# Mutating a nanobody against a Pseudomonas tail fiber assembly protein

Target, a tail fiber assembly protein from Pseudomonas (possibly one domain of it): MPYYIADIRGFDHSETPPAGSVFVSDEDFQALFREVASRPGASIVPNRQGYPVLRDAPEPTTEELATAARVRRDDLLAKAALRIAPLQDAVDIDLASETEVQALKAWKTYRIDLNRIELQGGFPASIEWPQPPAVIET

Starting nanobody and first template, numbered sequentially along the chain: QVQLQESGGGLVQAGGSLRLSCVASGRIPSSTYMVWFRQAPGKERKFVAAINGSYKMYAESVKGRFTISRDNAKNTVHLQMNSLKPEDTAVYYCHSLNFPLGLQYWGKGTQVTVSS

The two are predicted to dock like this:
Amino acid sequence: MPYYIADIRGFDHSETPPAGSVFVSDEDFQALFREVASRPGASIVPNRQGYPVLRDAPEPTTEELATAARVRRDDLLAKAALRIAPLQDAVDIDLASETEVQALKAWKTYRIDLNRIELQGGFPASIEWPQPPAVIET
Amino acid sequence: QVQLQESGGGLVQAGGSLRLSCVASGRIPSSTYMVWFRQAPGKERKFVAAINGSYKMYAESVKGRFTISRDNAKNTVHLQMNSLKPEDTAVYYCHSLNFPLGLQYWGKGTQVTVSS
């Protein structure tokens, strides 16, 4: 069943209402969904009561997209730092396995690519996000 | 930028079947709806089916005949079209909609022609 979550401007189809959501009938959801998909520049935004309404709003500006991309990049950089730190420690004191050395290189490459997303020709409208390496269990 | 590419269109006799595929470049966020639309000659683009996780939605005109499915490992969405009718003749478009970011992407379309 569709529940609208104003804080994330998104729908959840769970059987249990998410926190802060409002119920939207299947018919109303399908109507809103089709309207947004069929009208360039239209979007679904919450009203004051947290219900989804259609608005003829422009697409996000280049600066709004860039801001969102930088927030995501910084979150991913922080997560990468948590993965890198123990691998770097193991290398630094000559305790790293070959697998750990390769993982360290992969995570550092990932972090470098994240730092360079603003250099991509499509930034911020179209970003090729780097893929994180697989997590290694010790 | 997400790029969508449809395939599987063609010419088919009424009562026949076709399976459309849509491959997306890169990984699509889990909150993204993958959608099929169609546009008949001289008509506006109309909703056909959508999928998000296990949630599926169909236009009334295709319920029981069309089935949408998703292969997340291959970033691919399929539309199985059975019991095709001449009125199903259209260009079929793959579409992605990410509500939290408001991003929409469209494929270039694939032609489906159903002869009587």

All structures and effects on binding here are predictions, plausible estimates that have not been measured.

## Trial 1: N52->D/M57->L

Computed binding goes up with these two CDR2 mutations, and the variant becomes the template. M57 touched F29 and Q30 on a target helix, while L57 also reaches D26 and F33. D52 loses a marginal contact with target H13. The pose shifts, bringing CDR3's F99 against target F29 and P100 against target G10. A snugger fit of leucine on the helix is the likeliest explanation, though neither mutation is tested alone.

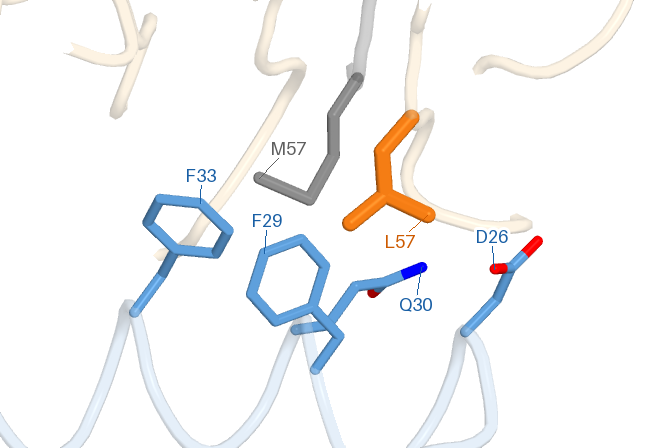
M57->L beside target D26, F29, Q30 and F33, with the old side chain gray, the new one orange and the target's residues blue. Dashes in these pictures mark polar contacts in a single prediction; some don't hold up in repeat predictions, and the text doesn't count them.

## Trial 2: G102->N

This CDR3 mutation raises computed binding and is carried forward. Glycine made no lasting contact, whereas asparagine rests against S43 on a target strand. The nanobody's Y55 also picks up target P2. A small polar side chain plausibly suits the serine and widens the interface.

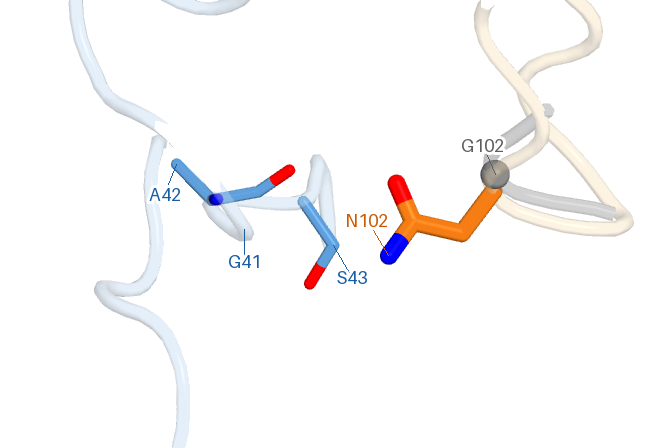
G102->N beside target G41, A42 and S43.

## Trial 3: L97->V/P100->S/L101->F

Three CDR3 mutations leave computed binding about level, so the template stays. S100 hydrogen-bonds to the backbone of target I8 and R9, partly through its own backbone NH, which proline lacks. The shorter V97 keeps target F33 but loses V36, and position 101 stays clear of the target. The gains and losses may cancel.

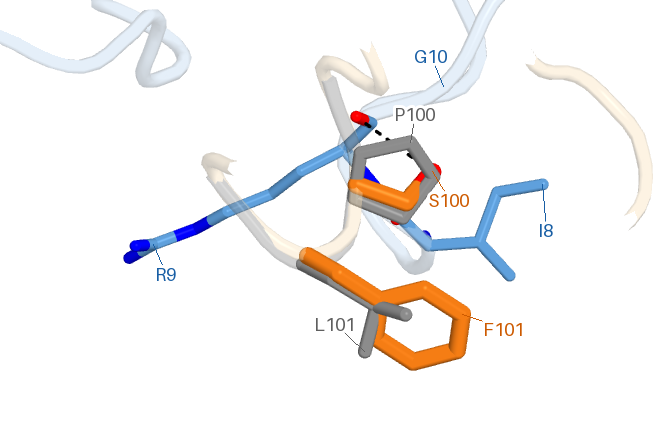
P100->S/L101->F near target I8, R9 and G10.

## Trial 4: N102->D

Computed binding falls sharply, and the template keeps N102. The variant cannot be placed reliably on the target, so its contacts are unknown. Aspartate is nearly the same shape as asparagine, which suggests that the trouble beside target S43 is the negative charge or the missing hydrogen-bond donor.

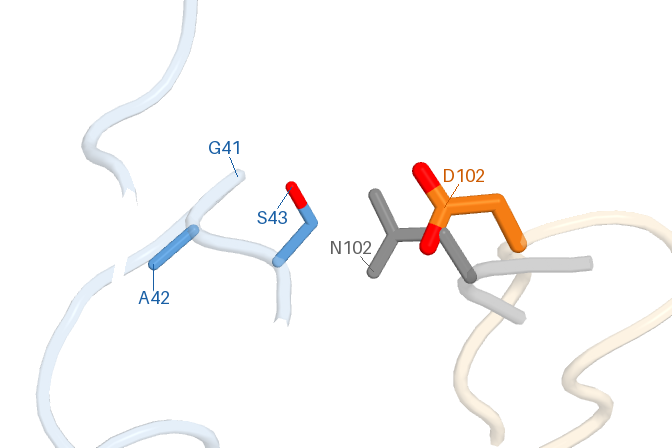
N102->D, laid onto the template's pose, beside target G41, A42 and S43.

## Trial 5: Y55->A/L97->I/P100->D

With this combination, computed binding goes far down, and the mutations are dropped. No dependable pose emerges. In the template, CDR2's Y55 lies against target P2, H13 and F29 and hydrogen-bonds to D26, and alanine is too small to take over that role. That is a likely cost, but the two CDR3 mutations could also contribute.

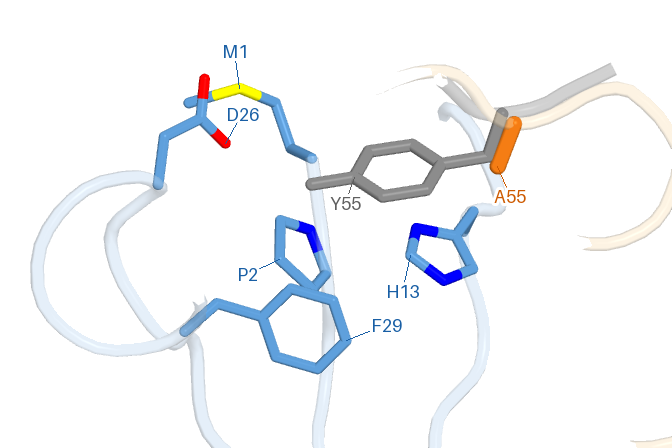
Y55->A near target M1, P2, H13, D26 and F29.

## Trial 6: Y55->W/L97->I

Computed binding goes down, leaving the template unchanged. I97 touches target F33 and V36 just as leucine did. W55 keeps target H13 and F29 but loses P2 and the hydrogen bond to D26, while the nanobody's L57 comes away from target F29 and F33. These losses point to the tryptophan, which is bulkier than tyrosine and lacks its hydroxyl, although it is not tested separately.

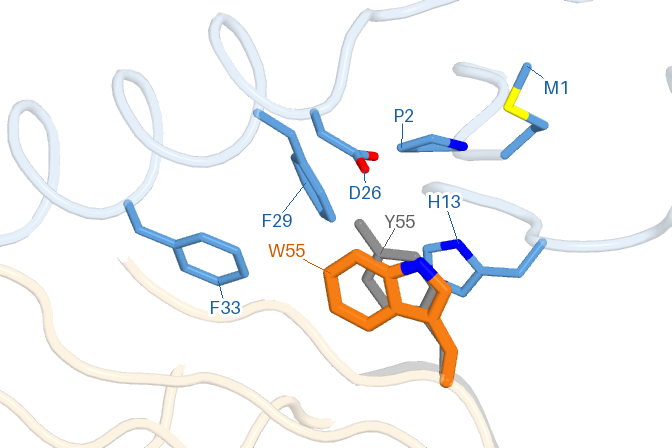
Y55->W among target M1, P2, H13, D26, F29 and F33.

## Trial 7: M34->L/D52->N/P100->R

Computed binding rises, and all three mutations enter the template. Position 34 in CDR1 has no stable target contact with either side chain. The restored N52 grazes target H13, and R100 trades proline's contact with target G10 for a light touch on I8 and R9. Such faint contacts do not explain the gain, and no single mutation can be credited.

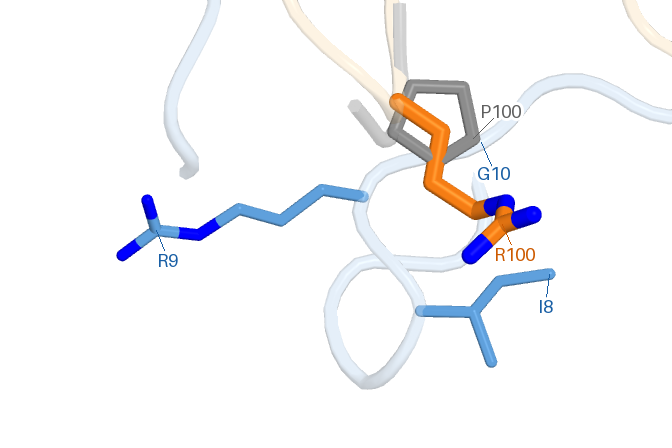
P100->R near target I8, R9 and G10.

## Trial 8: P29->L

This CDR1 mutation makes little difference to computed binding and is not kept. Neither proline nor leucine engages the target, so the added hydrophobic surface presumably has nothing to bind.

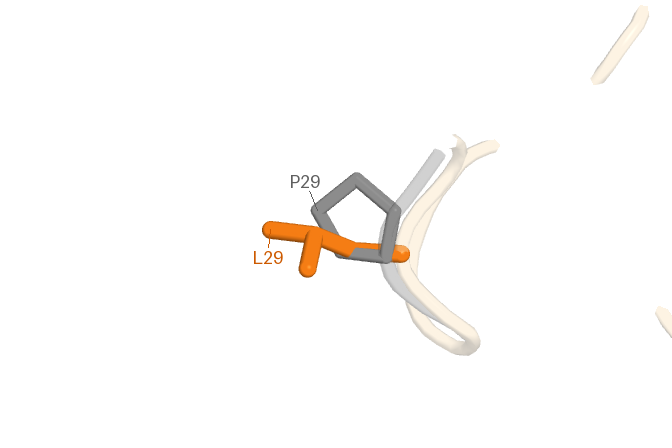
P29->L, with no target residue close enough to be drawn.

## Trial 9: L57->Y

A steep drop in computed binding follows, and L57 stays. Leucine covered D26, F29, Q30 and F33 along the target helix. Tyrosine keeps only F29 and turns to H13, forming a hydrogen bond there. Meanwhile the nanobody's Y55 loses target P2, F29 and its bond to D26. The larger ring seems to crowd out its neighbour, at a cost that one new hydrogen bond cannot repay.

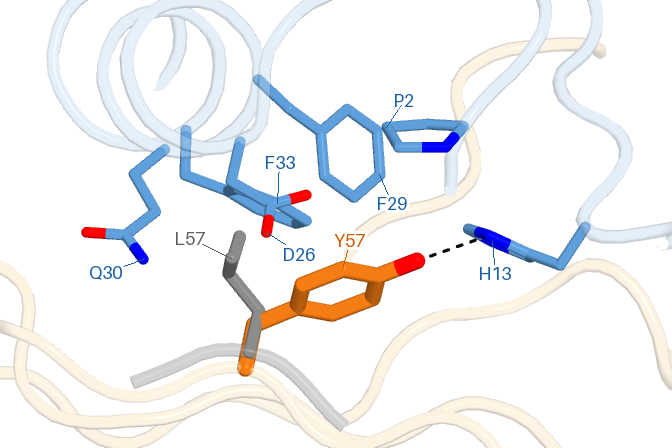
L57->Y among target P2, H13, D26, F29, Q30 and F33.

## Trial 10: F99->L/R100->K

Computed binding goes down substantially, so the pair is set aside. F99 sat in a hydrophobic cluster of target F11, F29, L32, F33 and I44, and L99 no longer reaches F29 or L32. The nanobody's V35, F37 and F47 also lose target F33, though its H95 gains target A37. K100 skims target I8 and R9 as arginine did, making the loss of the aromatic ring the more probable cause.

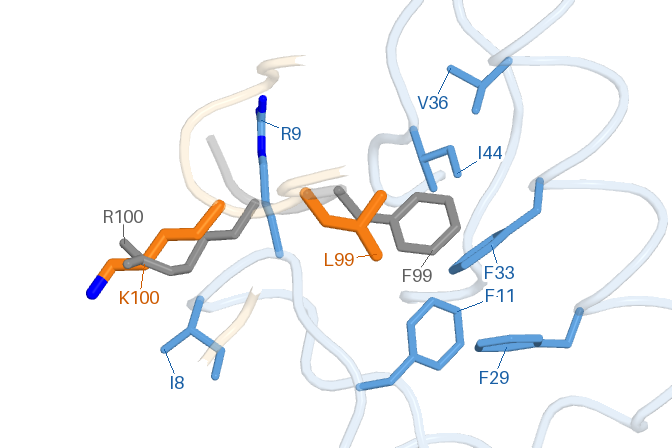
F99->L/R100->K near target I8, R9, F11, F29, F33, V36 and I44.

## Trial 11: L57->R

Here computed binding plunges, and the template again keeps leucine. The prediction settles on no trustworthy pose. Target D26 might look like a salt-bridge partner, but this site also includes target F29 and F33, where a long, charged side chain probably fits poorly.

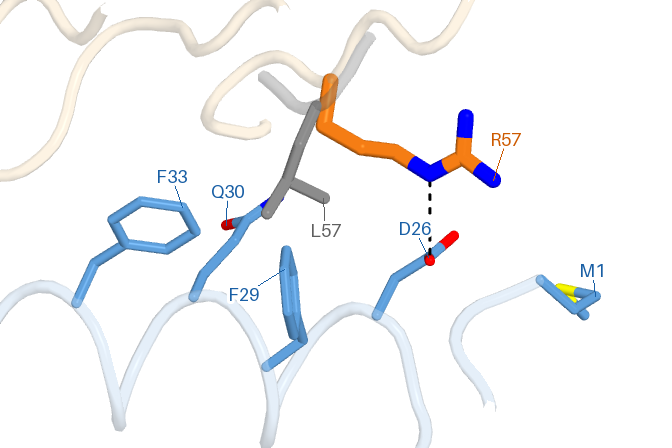
L57->R near target M1, D26, F29, Q30 and F33.

## Trial 12: Y33->F

Removing this CDR1 hydroxyl sends computed binding far down, and Y33 is retained. The tyrosine both hydrogen-bonded to target H13 and lay against it. Phenylalanine keeps target F29 and F33 but leaves H13 for F11. The nanobody's N52 and R100 form new hydrogen bonds, yet its L97 and Q104 lose target V36 and its F37 loses target R34. The hydroxyl appears to hold the ring, and with it the wider interface, in position.

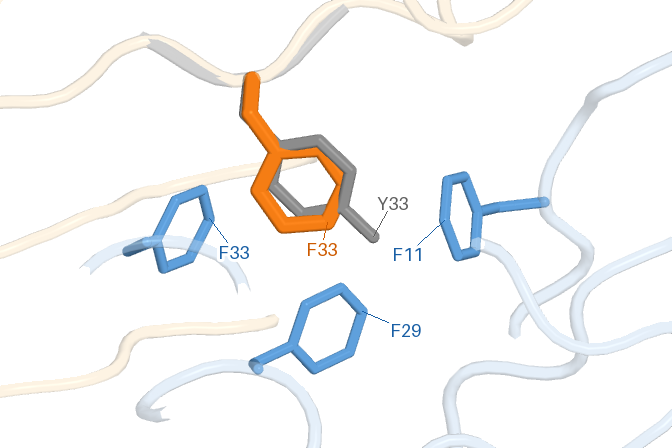
Y33->F beside target F11, F29 and F33, with the old binder laid onto the new pose.

## Trial 13: A59->F/R100->W

Computed binding declines, and neither mutation is adopted. In CDR2, F59 only brushes target Q30, as alanine did, while W100 settles against target I8. The contacts give no clear reason for the decline, though both large rings add hydrophobic surface that may stay mostly exposed.

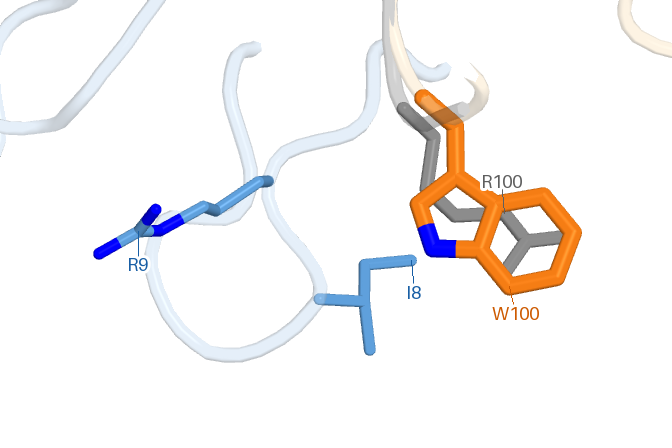
R100->W beside target I8 and R9.

## Trial 14: L57->I/F99->I/R100->T

The result is a large fall in computed binding, and the template stands. I57 touches only target F29, and I99 keeps only target F11 and I44, so both lose target F33, as does the nanobody's F37. T100 gains a hydrogen bond to the backbone of target R9. Isoleucine branches close to the backbone and probably fills these two sites less well, but their separate effects are unknown.

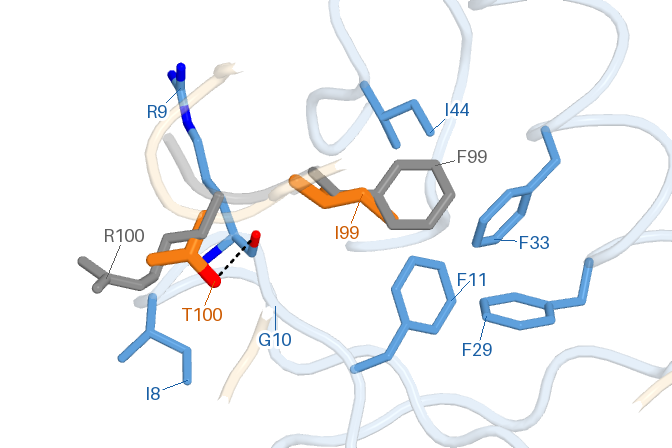
F99->I/R100->T near target I8, R9, G10, F11, F29, F33 and I44.

## Trial 15: L57->Y/Q104->Y

Computed binding drops heavily, and the variant is discarded. It has no reliable pose to inspect. Replacing CDR3's Q104 removes the amide that hydrogen-bonded to the backbone of target V36. However, L57->Y alone already caused a large drop in trial 9, so this says little about position 104.

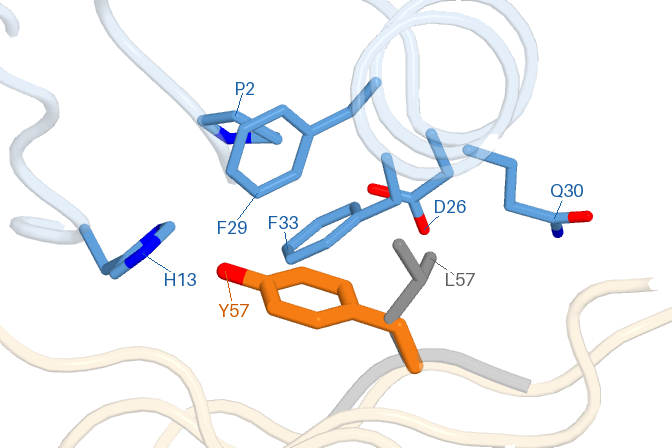
L57->Y, laid onto the template's pose, among target P2, H13, D26, F29, Q30 and F33.

## The final design

The best design is the template from trial 7, carrying M34->L/M57->L/P100->R/G102->N. Its computed binding is far above that of the start, and its interface is predicted with confidence.

Final sequence: QVQLQESGGGLVQAGGSLRLSCVASGRIPSSTYLVWFRQAPGKERKFVAAINGSYKLYAESVKGRFTISRDNAKNTVHLQMNSLKPEDTAVYYCHSLNFRLNLQYWGKGTQVTVSS

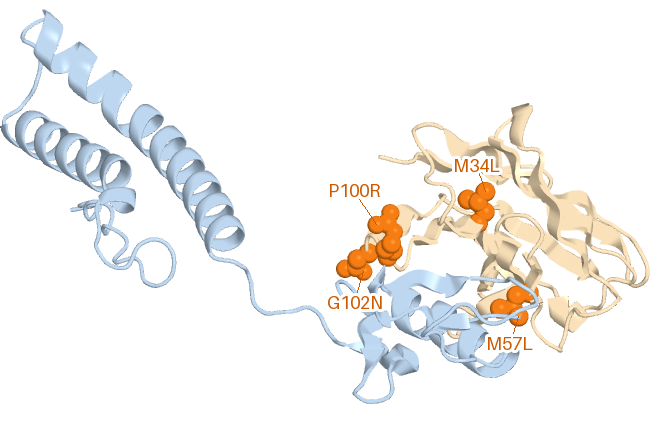
The final complex, with the target pale blue, the binder pale orange and the side chains that differ from the start as orange spheres.

## What this target wants from a binder

The predictions favor close hydrophobic coverage of the target helix that carries F29 and F33. Target F33 is the hub, surrounded by the nanobody's Y33, V35, F37, F47, A50, L57, L97 and F99. Leucine is favored at binder position 57, where tyrosine and arginine each lower computed binding sharply. Phenylalanine appears best at 99, reaching from the helix to target F11 and I44. Both variants with an aliphatic residue there fare much worse, though each has other mutations.

Around this core, the predictions favor specific polar contacts. Binder position 33 needs tyrosine, whose hydroxyl bonds to target H13. Tyrosine also seems preferred at 55, bonding to target D26, and neutral asparagine is favored at 102, beside target S43. The nanobody's Q104 and W106 meet the helix at target V36 and A37, but their individual value is untested.

The changes to avoid, by these predictions, are a large aromatic or long charged residue at binder position 57, aspartate at 102, the loss of either tyrosine hydroxyl and a smaller side chain at 99. Extra hydrogen bonds near target R9 or H13 bring no net gain in computed binding in the variants that also give up packing on the helix.